The site on this target, a resolvase/invertase-type recombinase catalytic domain-containing protein from Rhodobacterales, mixes aromatic and aliphatic side chains with acidic ones across strands, loops and a helical face. A nanobody (VHH) must therefore cover nonpolar surface without stranding the neighbouring carboxylates away from water or a polar partner. All structures here are computed, and each effect on binding comes from a calculated interface score rather than an experiment.

Target sequence: MSIIWGYILEAPGRPPLAKQREVMRALGVDMSEFGTCWHDKITKGSTRPRSQLTGRNDLLLAVMEGDKVVIAAPLCLGLSERDAAWLLAELAERKVEVTVNGDLDTIKPGDDHSDMLRRVASAHNVHHVRVAKAKARAKSK

Starting nanobody: EVQLVESGGGLVQTGDSLRLSCAASGSVSTFPLSAWFRQAPGKQRELVARVDRGGSASYADFAKVRFTISRDTAKQTVYLQMSSLRPEDTAVYYCAVASRSEFYWGQGTQVTVSS

Backbone model:
Amino acid sequence: MSIIWGYILEAPGRPPLAKQREVMRALGVDMSEFGTCWHDKITKGSTRPRSQLTGRNDLLLAVMEGDKVVIAAPLCLGLSERDAAWLLAELAERKVEVTVNGDLDTIKPGDDHSDMLRRVASAHNVHHVRVAKAKARAKSK
Amino acid sequence: EVQLVESGGGLVQTGDSLRLSCAASGSVSTFPLSAWFRQAPGKQRELVARVDRGGSASYADFAKVRFTISRDTAKQTVYLQMSSLRPEDTAVYYCAVASRSEFYWGQGTQVTVSS
């Protein structure tokens, strides 16, 4: 028996909720009232992901070997590169298949994580540059 | 809103059996996950067994041979039959149901296995 779980992270720089829900439905996550999609929302920057992402913590309690987890984009794995890498390691330890950004980015138990970790790093670097540019423009008039 | 009440815990000896019960105030078959967790002193809460909406059961490695989860939807009750109990099974056992970013937990029932 396996369950297909979804995880939605609403935070600055991540895809809009509607886009993330679309990915969840397309990959077989039950999005109904009693479905299998966990959800966190962070409206400002956060320095404590392990205590603040309670939906993600509950996902980690719920999964068993053979389950699948669907995530809409590399930035949705966590609030930082280190946080995202931590989640990938936790899911790998539990022998859970992870799909990020559709079928092309599926990581099965035992697979090498190098490509996904590079994409996570790149996504966070791009996000940090965008935030820095936005702050610079807000200060300059 | 769901309330869960566990019962059936106690002090037993190595090799004994126990049956834990979890009575729910609502429909347990509605939830995609009905489960038993346990938490030993100084350890994190861990999944023991779960049953999905269709009635299929899954078990943690330590439980696969010795424990059986079942569900009686007519009585809105989830059971954990534990056999060949060992001292390392000593823990507070929690019943839980989960869906869409929410766990509903019981208060827990203590199981203590003496050597």

Residues are numbered sequentially along each chain, without an antibody numbering scheme. Every replacement is in the binder, and each trial is compared with the reference, the best design up to that point.

Trial 1 puts asparagine in place of Asp52 and threonine in place of Tyr59, both in CDR2, and scores far below the starting design. In that design, Asp52 rests against target Met1 and Tyr59 only grazes target Met64. The variant cannot be placed reliably on the target, so neither its contacts nor the share of each replacement can be read.

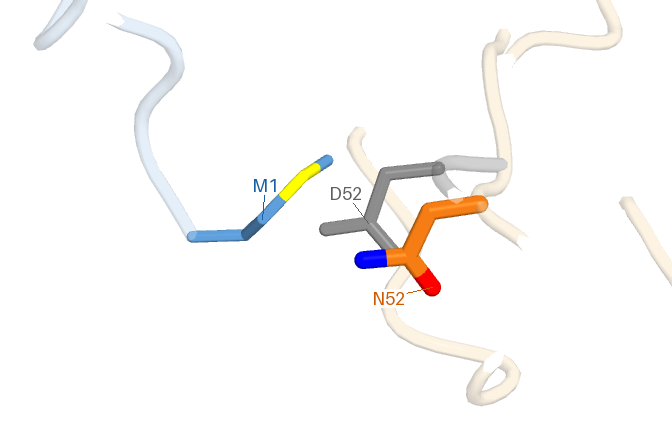
Asparagine in place of Asp52 near target Met1, with the variant laid onto the earlier pose (old side chain gray, new one orange, target residues blue). The close-ups each come from a single predicted structure, whose polar contacts are dashed; only those that persist from model to model count as bonds in the text.

In trial 2, asparagine in place of Ser56 in CDR2 leaves predicted affinity essentially unchanged. Both small polar side chains lie against target Met1, and framework Leu47 picks up target Ala62 without evident benefit. The starting design remains the reference.

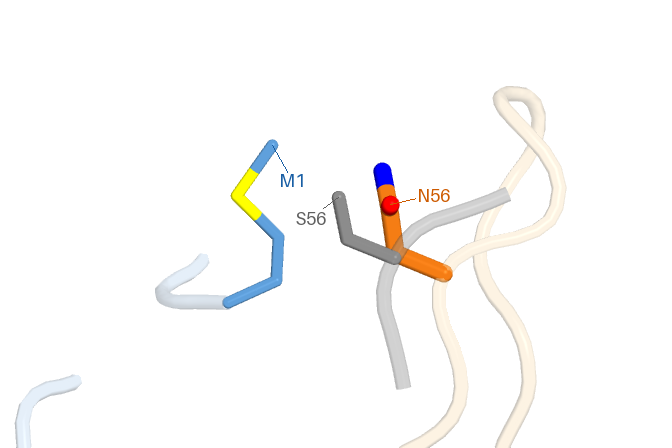
Asparagine in place of Ser56, beside target Met1.

Trial 3 combines tryptophan in place of Arg53 in CDR2 with asparagine in place of Phe103 in CDR3, and the modelled interface deteriorates sharply. Arg53 forms a salt bridge with target Asp30 and a hydrogen bond to the backbone of target Phe34, whereas tryptophan finds no stable partner. Phe103 spans target Trp38, Asp58 and Ala62, but asparagine retains only Trp38. The binder shifts, and the contacts it gains elsewhere do not compensate. Either replacement, or both, could be responsible.

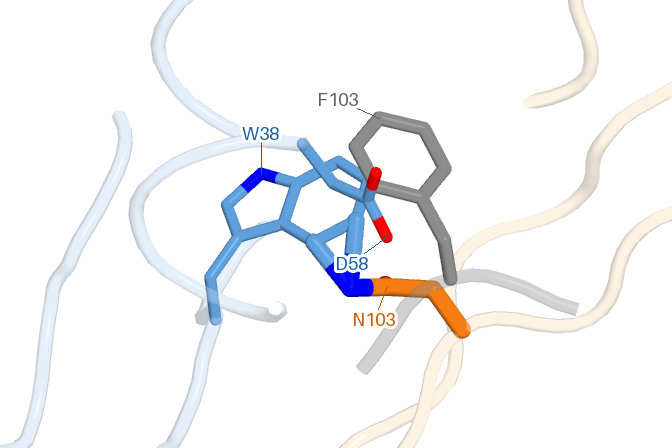
Asparagine in place of Phe103 near target Trp38 and Asp58, with the old binder laid onto the new pose.

Tyrosine in place of Ser99 in CDR3, tested in trial 4, is predicted to stabilize the complex. Serine hardly reaches the target loop at Glu33 and Phe34, while the larger ring lies against both residues, plausibly covering surface that serine leaves open. Binder Arg53 also comes to rest on Phe34, and Leu47 on target Ala62. This variant becomes the reference.

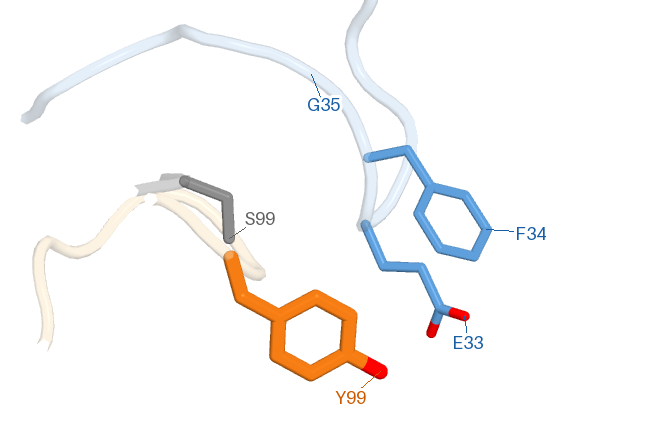
Tyrosine in place of Ser99, with target Glu33, Phe34 and Gly35.

With leucine in place of Pro32 in CDR1, in trial 5, predicted affinity decreases. Proline sits against target Phe34; leucine turns instead to target Trp5 and Thr36. Binder Arg100 loses a main-chain hydrogen bond with target Glu33, and binder Asp61 approaches the similarly charged target Glu65. These indirect changes may outweigh the new nonpolar contact, and proline is retained.

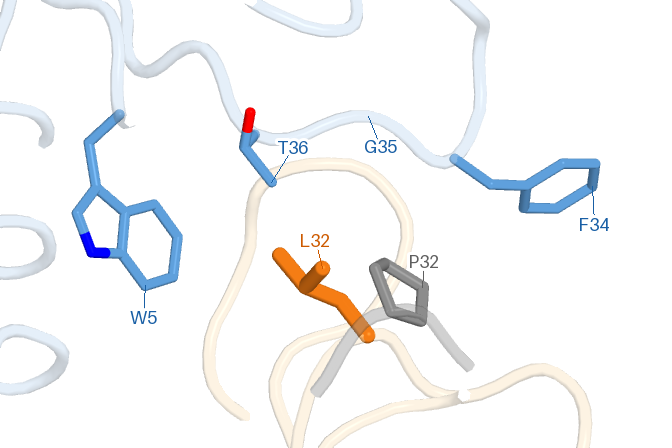
Leucine in place of Pro32, with target Trp5, Phe34, Gly35 and Thr36.

Trial 6 introduces asparagine in place of Phe103 alone, and it scores far below the reference. The phenyl ring links Trp38 on a target strand to Asp58 and Ala62 on the helix, and without it the model finds no dependable binding arrangement. A short amide presumably cannot fill this largely nonpolar space. The replacement could by itself account for trial 3, which leaves the cost of losing Arg53 unknown.

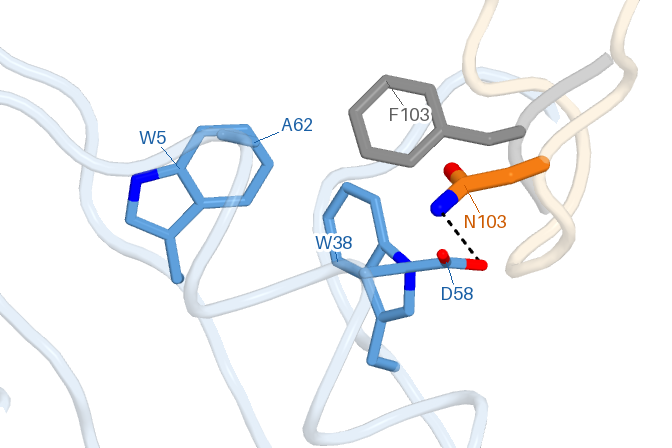
Asparagine in place of Phe103, with target Trp5, Trp38, Asp58 and Ala62.

Trial 7 places tryptophan at both Arg50 and Ser58 in CDR2, a pair predicted to destabilize the complex severely. In the reference, Arg50 touches target Ile3 and Met64, donates a hydrogen bond to the Ala62 backbone and pairs with Asp67, while Ser58 also lies against Met64. The variant has no trustworthy pose. Loss of the charge pair and crowding by the indole rings are both plausible causes, and the trial does not separate them.

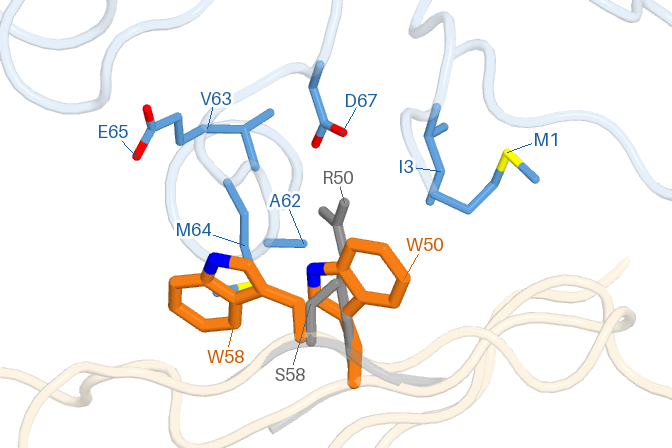
Tryptophan in place of Arg50 and Ser58, laid onto the earlier pose, with target Met1, Ile3, Ala62 to Glu65 and Asp67.

The modelled interface improves in trial 8, with glycine in place of Ala98 in CDR3. The alanine methyl group meets target Trp38, which glycine scarcely contacts. The gains appear elsewhere, as framework Arg45 reaches target Leu61 and Arg50 adds a hydrogen bond to the backbone of target Met1. Extra room or backbone freedom may let the binder settle more favorably. Gly98 joins Tyr99 in the new reference.

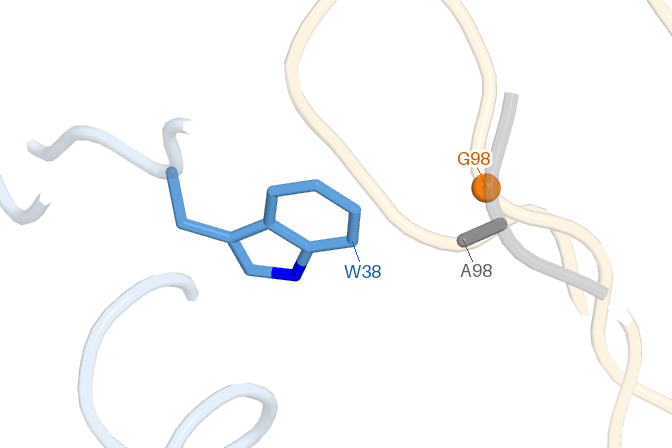
Glycine in place of Ala98, next to target Trp38.

In trial 9, asparagine in place of Tyr99 accompanies tryptophan in place of Phe103, and predicted affinity decreases steeply. Asparagine keeps target Phe34 but gives up Glu33. Tryptophan reaches the same partners as phenylalanine, yet framework Phe37 and Arg45 lose their contacts with the target helix, and Arg50 its hydrogen bond to target Met1. The larger ring may displace the binder, although its effect is not isolated.

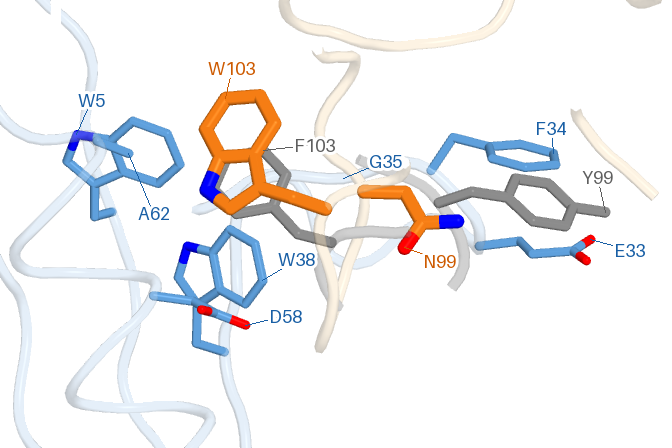
Tryptophan in place of Phe103 and asparagine in place of Tyr99, with target Trp5, Glu33 to Gly35, Trp38, Asp58 and Ala62.

Glycine in place of Ser58 together with proline in place of Phe103, in trial 10, scores far below the reference. The pair removes the serine side chain from target Met64 and the aromatic ring from between Trp38 and the helix, and no reliable pose emerges. The result agrees with trial 6 but says little about position 58 alone.

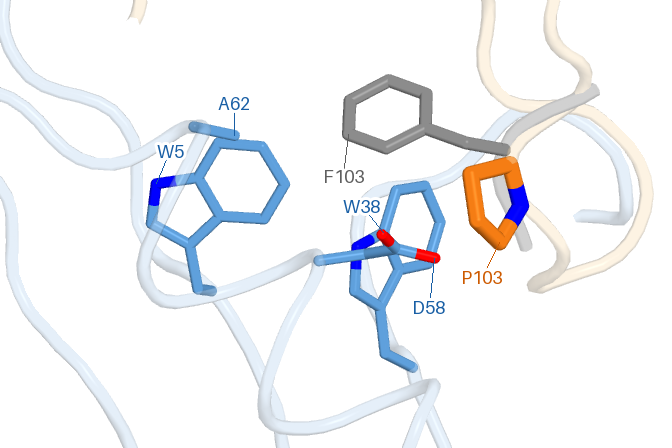
Proline in place of Phe103, with target Trp5, Trp38, Asp58 and Ala62.

Trial 11, with glycine in place of Tyr99, scores level with the reference. Firm contact with target Glu33 and Phe34 gives way to a faint approach to these residues and Trp38. With Gly98 present, the ring is thus dispensable, perhaps because a more flexible loop offsets the lost packing. The reference keeps Tyr99.

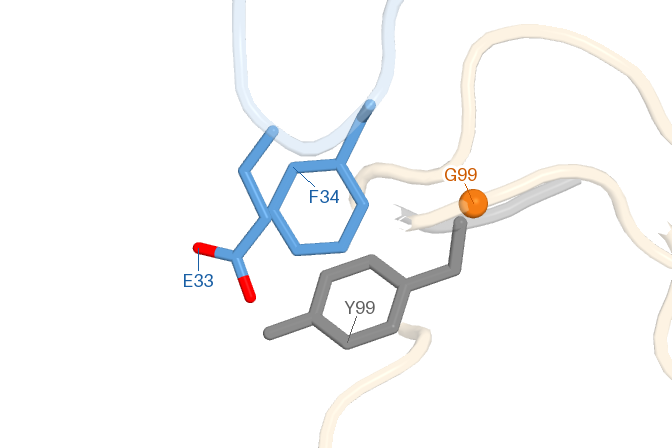
Glycine in place of Tyr99, near target Glu33 and Phe34.

Tyrosine in place of Phe103, in trial 12, is predicted to destabilize the complex greatly. The ring still meets target Trp38, Asp58 and Ala62, and the only contact lost is that of binder Arg45 with target Leu61. The contacts do not explain so large an effect. One possibility is that a snug, nonpolar space accommodates the added hydroxyl poorly.

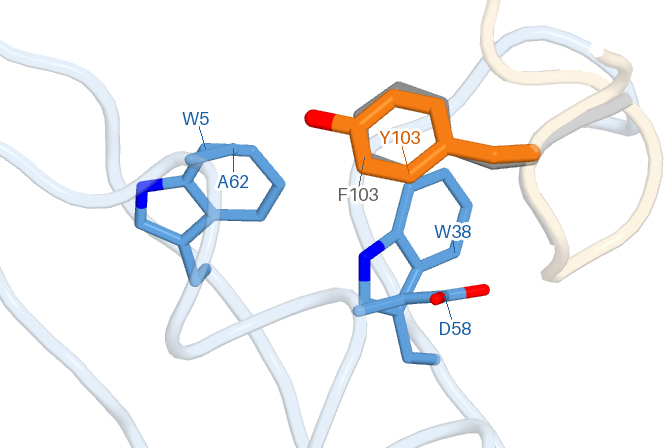
Tyrosine in place of Phe103, with target Trp5, Trp38, Asp58 and Ala62.

For isoleucine in place of Ser56, in trial 13, the modelled interface neither improves nor deteriorates appreciably. Isoleucine makes fuller contact with target Met1 than serine now does, and binder Asp52 reaches target Ile3. Taken with trial 2, this suggests a peripheral position that is indifferent to polarity. Serine stays.

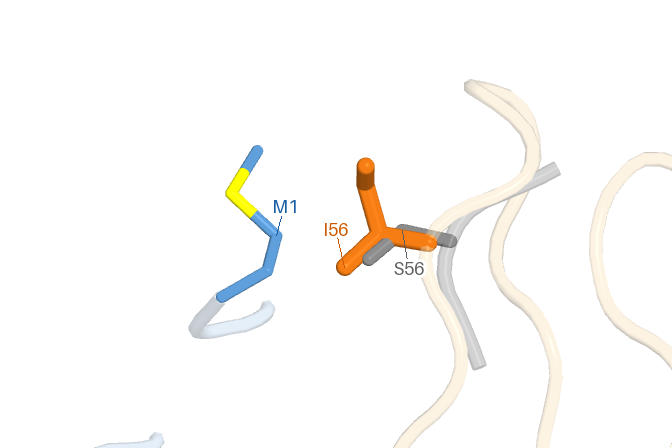
Isoleucine in place of Ser56, beside target Met1.

Trial 14 puts methionine in place of Pro32, and predicted affinity holds about steady. Methionine leaves target Phe34 and extends across Trp5, Gly35, Thr36 and Trp38, but framework Phe37, Arg45 and Leu47 each lose a contact with the target helix. Gains and losses appear to cancel, and the reference is unchanged. The unbranched chain may adapt to this surface more easily than leucine does.

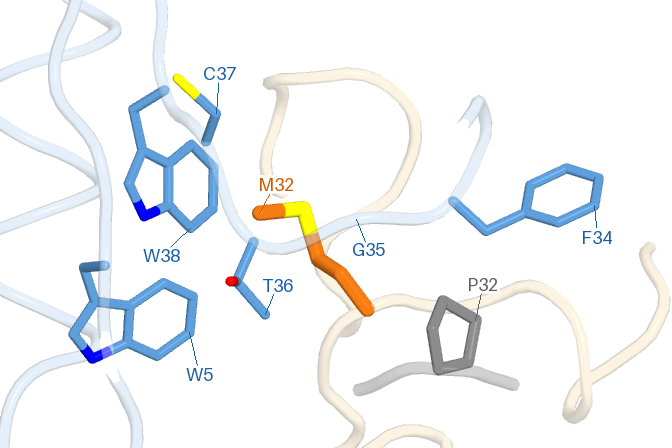
Methionine in place of Pro32, with target Trp5 and Phe34 to Trp38.

Trial 15 pairs glycine in place of Tyr99 with serine in place of Glu102, both in CDR3, and scores above the reference. Glu102 only brushes target Trp38, whereas serine fits against Thr54 and Asp58 on the helix. Main-chain hydrogen bonds also rearrange: those from the loop to target Glu33 and Cys37 disappear, while Gly99 bonds to Trp38, Ser101 to His39 and Phe103 to Asp58. Because Gly99 alone is neutral in trial 11, the gain points to Ser102, by itself or in concert with the glycine. A small, uncharged residue probably approaches the acidic Asp58 more easily than glutamate can. Both replacements enter the reference.

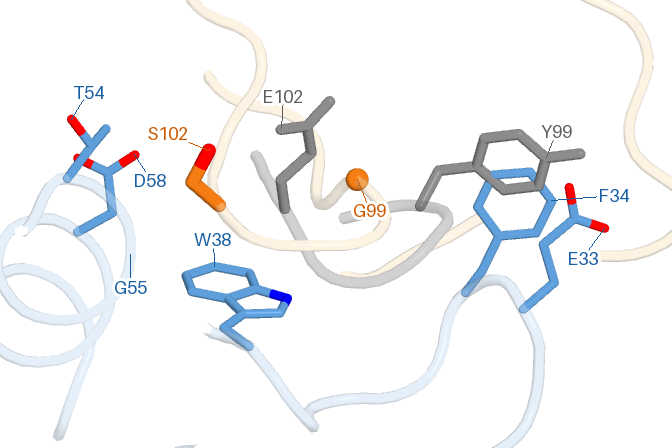
Glycine in place of Tyr99 and serine in place of Glu102, with target Glu33, Phe34, Trp38, Thr54, Gly55 and Asp58.

In trial 16, serine in place of Arg100 and arginine in place of Ser102, again in CDR3, make the modelled interface deteriorate markedly. Position 100 trades a salt bridge with target Glu33 for hydrogen bonds to the backbone of Glu33 and Gly35. Arg102 loses target Thr54 and only skims Trp38 and Asp58, forming no salt bridge despite its complementary charge. Binder Phe37 and Leu47 also withdraw from target Ala62. The cost cannot be divided between the replacements, and neither is kept.

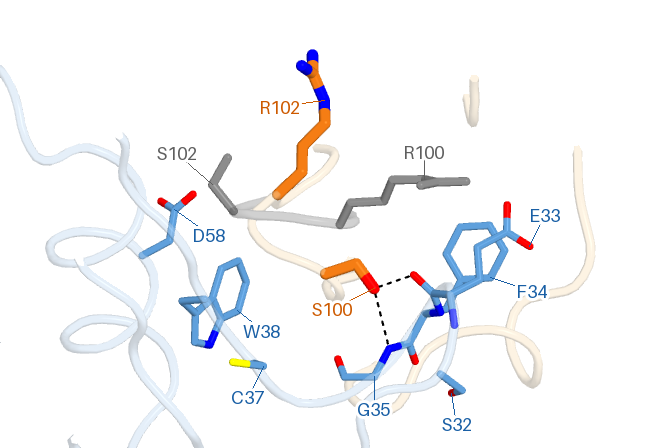
Serine in place of Arg100 and arginine in place of Ser102, with target Ser32 to Gly35, Cys37, Trp38 and Asp58.

The best design overall is that of trial 15, with glycine in place of Ala98 and Ser99 and serine in place of Glu102. It scores far above the starting nanobody, and its interface is predicted with confidence.

Final nanobody: EVQLVESGGGLVQTGDSLRLSCAASGSVSTFPLSAWFRQAPGKQRELVARVDRGGSASYADFAKVRFTISRDTAKQTVYLQMSSLRPEDTAVYYCAVGGRSSFYWGQGTQVTVSS

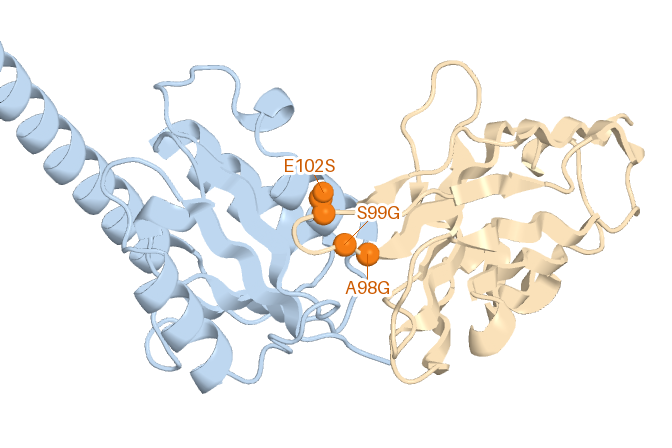
The final complex, with the target pale blue, the binder pale orange and the side chains that differ from the start as orange spheres.

The predictions favor, most clearly, phenylalanine at binder position 103, between target Trp38, Asp58 and Ala62. Asparagine and even tyrosine are poor substitutes, and tryptophan and proline appear only in low-scoring pairs. Nearby, they favor a CDR3 with little bulk: glycine at 98, and glycine at 99 combined with serine at 102, so that the main chain can bond to target Trp38, His39 and Asp58.

Around this centre, the best model covers target Leu61, Ala62 and Met64 with the nonpolar framework residues Phe37, Leu47 and Trp105. Binder Arg50, Arg53 and Arg100 pair with target Asp67, Asp30 and Glu33, respectively. These arginines seem worth keeping, although each is replaced only alongside another residue. Position 56 tolerates both polar and nonpolar side chains, and position 32 accepts proline or methionine more readily than leucine. The predictions argue against altering Phe103 or adding bulk merely to enlarge a local contact, since such gains can come at the expense of contacts elsewhere.